# Mutational analysis of a minibinder against a MafI family immunity protein

The starting design is an 88-residue minibinder that lays two helices against a mostly helical surface of its target, a MafI family immunity protein from Candidatus Saccharibacteria. All structures and binding effects described here are computed rather than measured, and may be mistaken.

Target sequence: MSLTKAIQDYIDKSPYLTNIDVELATMFNDVGEWAVALEHICTILAANGCVLSSQEMAELESLIDKTKKIEYEDFDDAFLNAVKEVSNIHSSRTSV

Starting design: MSLKEELIIVKKEIREKYTEFIEAMYRALKNVKNREERQEIIQQFLKFMIESLKPLVEELAELRKELKESDDDDGDDEDEEEEEEIED

Modelled complex:
């Protein structure tokens, strides 16, 4: 399965993303901008304070790791901060 | 200017615009705690982002297509360059 398909599956099955969130993430993913698509996903999850399950967080981290192996030069400070925010929310709020 | 250089410039423009929109969105959300109000603000910014970024993303898609058809990717050598083994 291509990286594009793996990211799209994550986008489509997420219970946290609205239709407009999906549209923007899909827009980036469709053109092969995987890092920007993942940055957007992380940014929206953090902005909404979404508490990911351990499995959802692990799946997201796996996609990020796969993308870094291919396009690590596309990961900037803003993206790394967004990933950190999602991880912090997950760690501090998973016991809700 | 080469296709690779044009691609880099367009990617940088997309990244810069996206960051500007996200920062503006966070400023708008700064003191908003009501969940419905926050979601309304987020949706409004995302609509603006889509409309603003769409021309750049379309340009990027065109540049990637042209690079794939050039000697940069040898046309049909998609399997070797990219994520053919990226699996679930």
């Amino acid at each position: 399965m291509s990286l594009t398909k793996a990211i799209q599956d994550y986008i489509d099955k997420s219970p946290y993303l609205t239709n407009i969130d999906v549209e923007l993430a899909t827009m980036f993913n469709d053109v092969g901008e995987w890092a920007v698509a993942l940055e957007h996903i992380c940014t929206i999850l953090a902005a909404n304070g979404c508490v990911l399950s351990s499995q959802e967080m692990a799946e997201l981290e796996s996609l990020i790791d796969k993308t870094k192996k291919i396009e690590y030069e596309d990961f900037d400070d803003a993206f790394l901060n967004a990933v950190k925010e999602v991880s912090n929310i997950h760690s501090s709020r998973t016991s809700v | 200017m080469s296709l690779k250089e044009e691609l880099i410039i367009v990617k940088k423009e997309i990244r810069e615009k996206y960051t500007e929109f996200i920062e503006a969105m966070y400023r708008a959300l700064k003191n908003v705690k009501n969940r419905e109000e926050r979601q309304e603000i987020i949706q409004q910014f995302l609509k603006f982002m889509i409309e603003s970024l769409k021309p750049l993303v379309e340009e990027l898609a065109e540049l990637r297509k042209e690079l794939k058809e050039s000697d940069d990717d040898d046309g049909d050598d998609e399997d070797e360059e990219e994520e053919e083994e990226i699996e679930d």

On binder helix 1, Lys11 forms salt bridges with target Glu33 and Asp74, and Arg15 pairs with target Asp76. Binder Tyr18 rests against target Phe28, Glu39 and His40 and hydrogen-bonds to the histidine. On helix 2, Leu46, Met49, Ile50, Leu53 and Val57 cover a hydrophobic strip that includes target Ile20, Leu24, Met27, Phe28 and Val31. Binder Arg64 meets target Glu33 at the end of this strip, and an acidic tail follows the helix.

1. The mutant R64K+G75T is superior to the starting design by the score and becomes the running best. Binder Lys64 keeps the arginine's salt bridge with target Glu33 and its hydrogen bond to the backbone of target Val31. Tail position 75 has no lasting target contact before or after. The contacts do not explain the gain, and neither mutation can be credited alone.

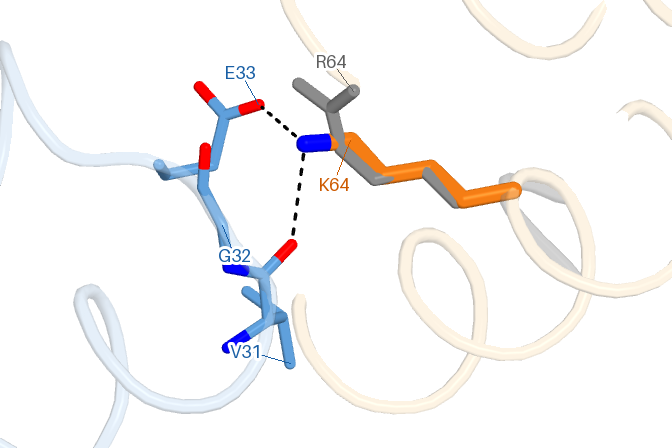
R64K beside target Val31, Gly32 and Glu33, with the old side chain in gray, the new one in orange and target residues in blue. Only one of the repeated predictions is pictured each time, with dashes for its possible hydrogen bonds; some don't hold up in repeat predictions, and the text doesn't count them.

2. Y18H+Q39L is inferior to the running best by the score and is dropped. Binder His18 retains the tyrosine's contacts, including the hydrogen bond to target His40, and adds target Val36. Position 39 on helix 2 only grazes the target in either form. Elsewhere, binder Arg15 loses its salt bridge with target Asp76, and binder Leu46 leaves target His40. These indirect losses may account for the decline.

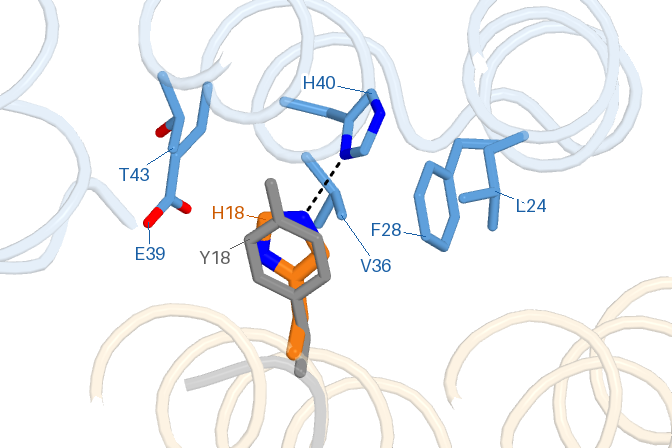
Y18H with target Phe28, Val36, Glu39 and His40.

3. By the score, R15K is superior, and it is carried forward. In the running best, this helix 1 arginine pairs with target Glu39 and Asp76, lies against Val36 and Asp74, and bonds to the Asp74 backbone. Lysine keeps only the salt bridges, suggesting that positive charge is what matters at this acidic patch. Binder Ile14 also gains contact with target Phe28, while binder Tyr26 loses target Thr43.

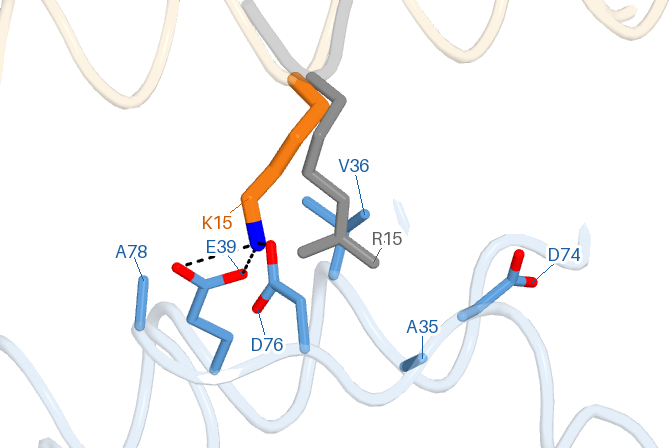
R15K with target Val36, Glu39, Asp74 and Asp76.

4. K47T is about level with the running best and is not kept. Both lysine and threonine at this helix 2 position merely brush target Ile20, so the long, charged side chain seems to contribute little.

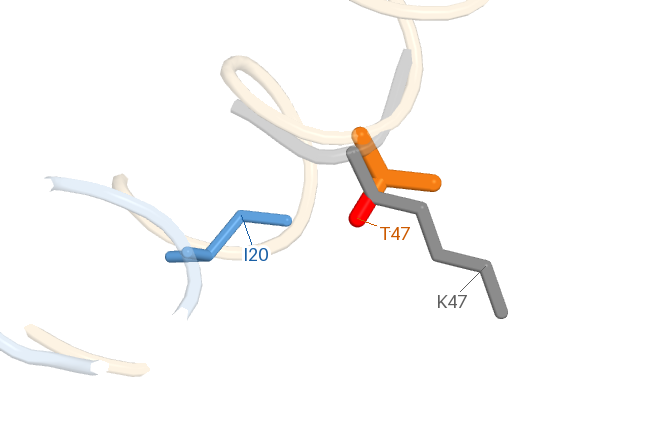
K47T next to target Ile20.

5. Y18F+R35K proves inferior by the score, and the running best stands. Binder Phe18 still sits against target Phe28, Glu39 and His40, but without the hydroxyl it cannot hydrogen-bond to His40. Binder position 35 makes no stable target contact as either residue. The missing bond is the likeliest cause, although the mutations are not tested separately.

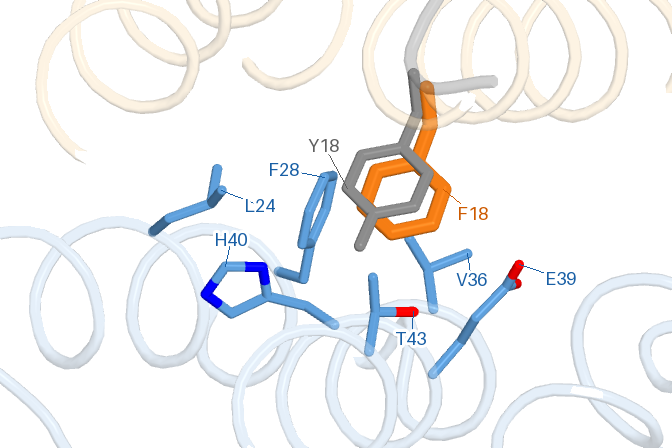
Y18F among target Phe28, Glu39 and His40.

6. Q43M+M49I leaves the score essentially unchanged and is set aside. On helix 2, Met43 touches target Ile20 more lightly than the glutamine does, and Ile49 takes over the methionine's contact with target Leu24. That leucine appears to accept either hydrophobic partner.

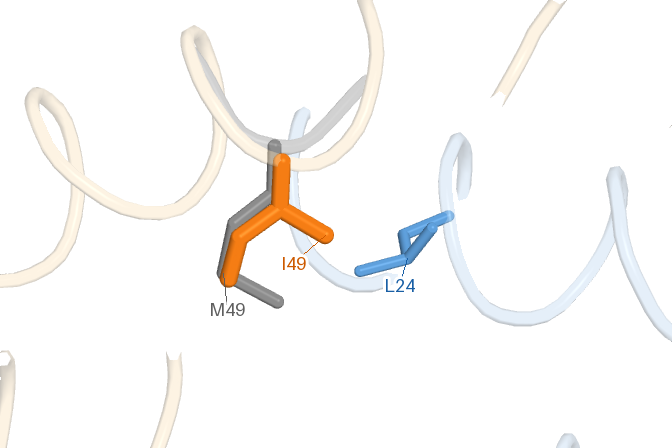
M49I beside target Leu24.

7. L46I+K54V scores on a par with the running best, which is retained. Binder Ile46 keeps the leucine's contacts with target Ile20, His40 and Ile44 and trades Asp21 for Leu24. The shorter binder Val54 scarcely reaches target Met27, on which the lysine rests. Together these modest changes in helix 2 packing appear to be tolerated.

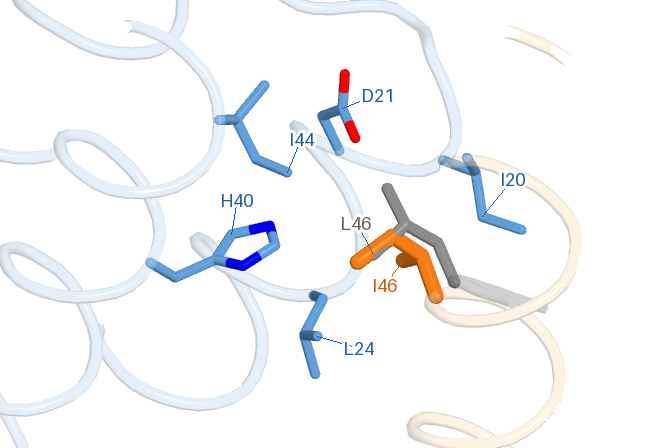
L46I with target Ile20, Asp21, Leu24, His40 and Ile44.

8. The mutant K11L+I50Y is inferior by the score and is discarded. Binder Leu11 still touches target Glu33 but, being uncharged, loses the salt bridges with Glu33 and Asp74. Binder Tyr50 keeps the isoleucine's contacts with target Ile20, Glu23 and Leu24 and extends to Met27. Lost charge pairing is a plausible cause, though the bulkier ring could also contribute.

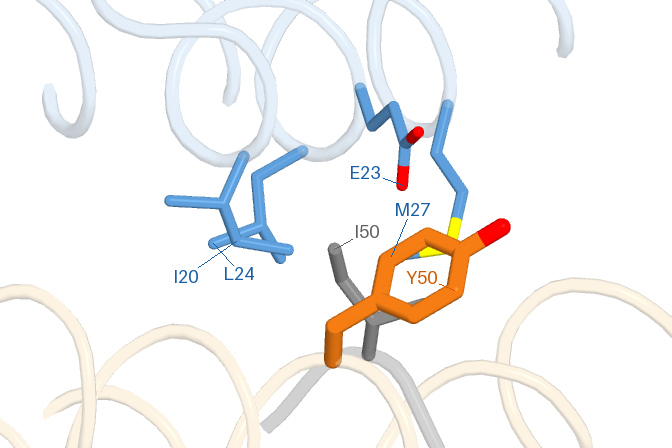
I50Y against target Ile20, Glu23, Leu24 and Met27.

9. Y18M+A61P is far inferior by the score and is not kept. Binder Met18 lies against target Phe28, Val36, Glu39 and His40 but makes no hydrogen bond to the histidine. Binder Pro61 contacts target Val31 as the alanine does, yet proline lacks a backbone amide hydrogen and tends to disrupt helices. Strain in helix 2 may therefore add to the loss of the tyrosine.

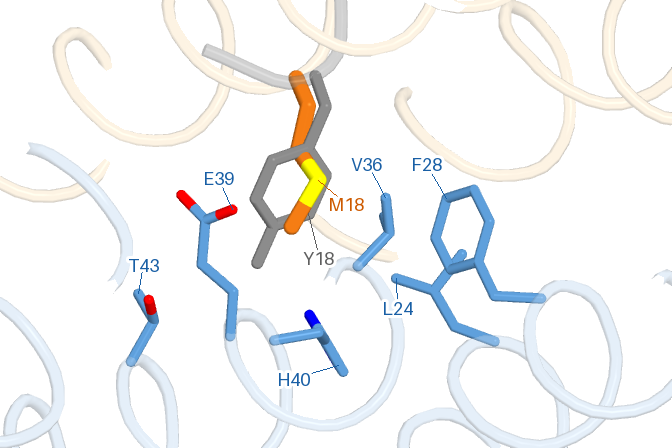
Y18M with target Phe28, Val36, Glu39 and His40.

10. By the score, L46Y+V57G is inferior by a wide margin, so the running best stays. Binder Val57 covers target Met27, Phe28 and Val31, whereas glycine has only a faint contact with Val31 and generally destabilizes helices. Binder Tyr46 gains target Leu24 and loses Ile44. On helix 1, Lys11 exchanges its salt bridge to target Glu33 for one to Glu71. Uncovering the hydrophobic strip is probably costly, but the large ring may share the blame.

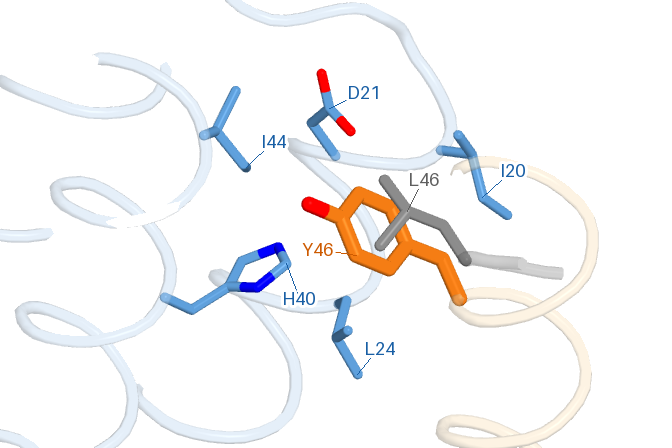
L46Y among target Ile20, Asp21, Leu24, His40 and Ile44.

11. L46T+E84I is superior by the score and becomes the running best. Binder Leu46 contacts target Ile20, Asp21, His40 and Ile44, while the smaller threonine contacts Ile20 and Leu24. Tail position 84 has no persistent target contact in either form. A small polar residue may be better suited to the neighborhood of target Asp21, but the contacts give no clear explanation, and the tail mutation could also matter.

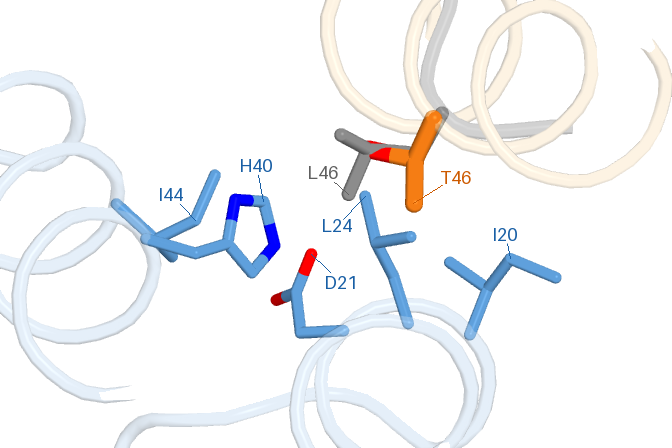
L46T with target Ile20, Asp21, Leu24, His40 and Ile44.

12. Y18S+I42N is far inferior to the new running best by the score and is dropped. Binder Ser18 still touches and hydrogen-bonds to target His40 but no longer reaches Phe28 or Glu39. Position 42 on helix 2 remains marginal to the interface, and binder Lys11 loses its salt bridge with target Asp74. The result suggests that a hydrogen bond cannot replace the ring's packing, although I42N may add to the cost.

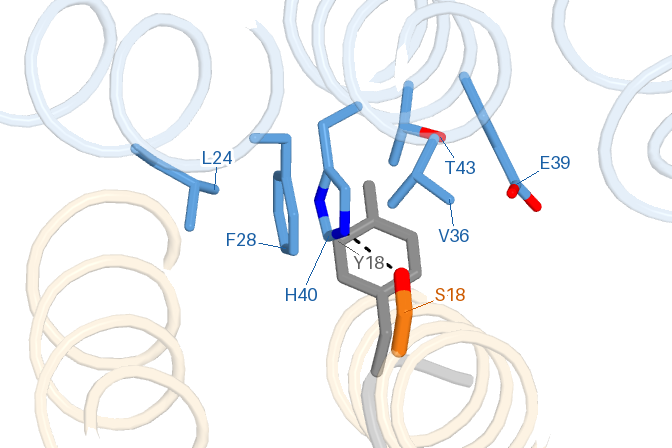
Y18S near target Phe28, Glu39 and His40.

13. K11L on its own is inferior by the score and is not adopted. The leucine stays against target Glu33, but the salt bridges with Glu33 and Asp74 disappear, and no other contact changes. This mutant isolates binder position 11 and supports the inference that its positive charge is valuable.

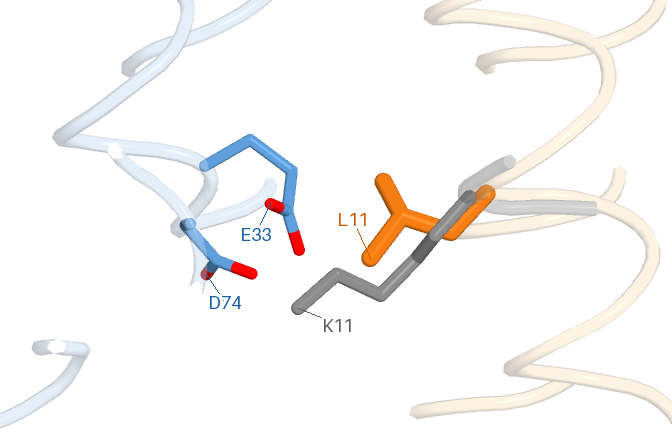
K11L with target Glu33 and Asp74.

14. I42M+E80D makes no appreciable difference to the score and is not carried forward. Binder Met42 settles against target Ile44, Ala47 and Asn48, which the isoleucine only skims, while tail position 80 has no lasting contact. The extra packing at this edge of the site brings no evident benefit.

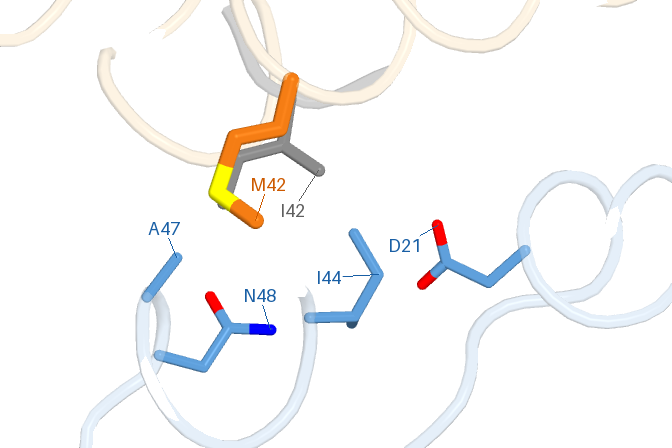
I42M beside target Ile44, Ala47 and Asn48.

15. T46S scores about the same as the running best, and threonine is retained. Serine keeps the contact with target Ile20 and gives up Leu24, while binder Ile14 regains target Phe28. Either small hydroxyl-bearing side chain seems to serve at this position.

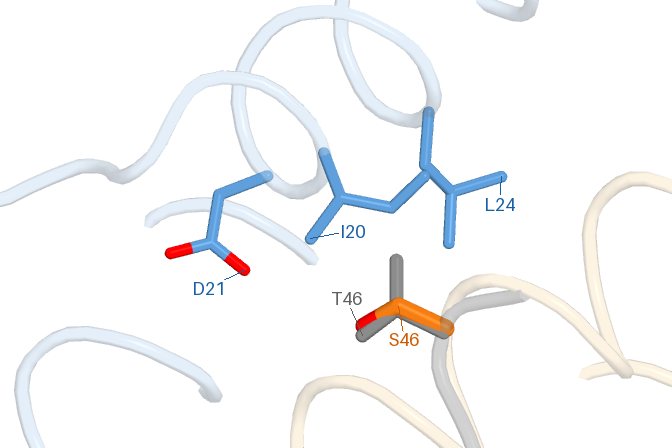
T46S with target Ile20, Asp21 and Leu24.

16. K11E+T46Y is far inferior by the score and is discarded. The mutant cannot be placed reliably on the target, so its contacts are unknown. Binder Glu11 would probably be repelled by target Glu33 and Asp74, the lysine's partners, and tyrosine may crowd the threonine's place by target Ile20 and Leu24. The two effects cannot be separated.

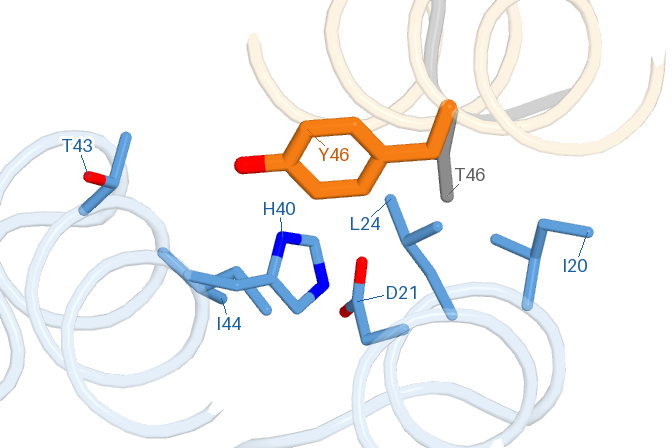
T46Y with target Ile20, Asp21, Leu24, His40, Thr43 and Ile44.

The best design overall is mutant 11, which carries R15K+L46T+R64K+G75T+E84I. It is far superior to the starting design by the score, and its interface is predicted with confidence.

Final design: MSLKEELIIVKKEIKEKYTEFIEAMYRALKNVKNREERQEIIQQFTKFMIESLKPLVEELAELKKELKESDDDDTDDEDEEEEIEIED

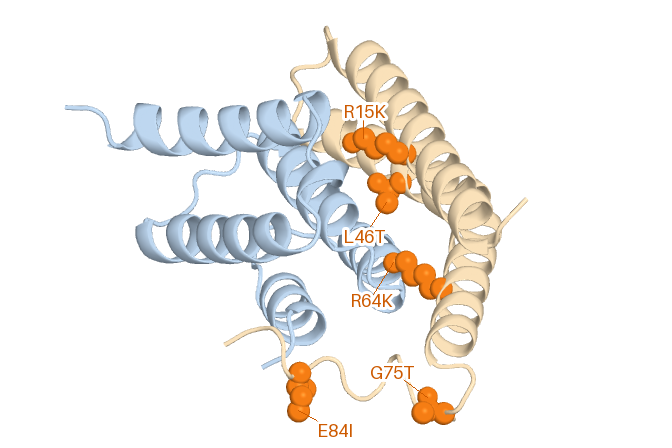
The whole final complex, with the target in pale blue, the binder in pale orange and the side chains that differ from the start as orange spheres.

Against this target, the predictions favor positive charges facing the acidic residues: binder Lys11 for target Glu33 and Asp74, binder Lys15 for target Glu39 and Asp76, and binder Lys64 for target Glu33. Lysine is preferred to arginine at position 15. They also favor tyrosine at binder position 18, where it combines ring packing against target Phe28, Glu39 and His40 with a hydrogen bond to the histidine. Every mutant that replaces it scores lower, though each carries a second mutation.

Along helix 2, the modelled interface rests on hydrophobic side chains at positions 49, 50, 53, 57 and 61, which cover the strip from target Ile20 to Val31. A small threonine or serine suits binder position 46, and peripheral positions 43, 47 and 54 appear tolerant. The predictions argue against removing the positive charge at binder position 11. On the less certain evidence of paired mutations, they also disfavor glutamate there, tyrosine at 46 or 50, glycine at 57 and proline at 61.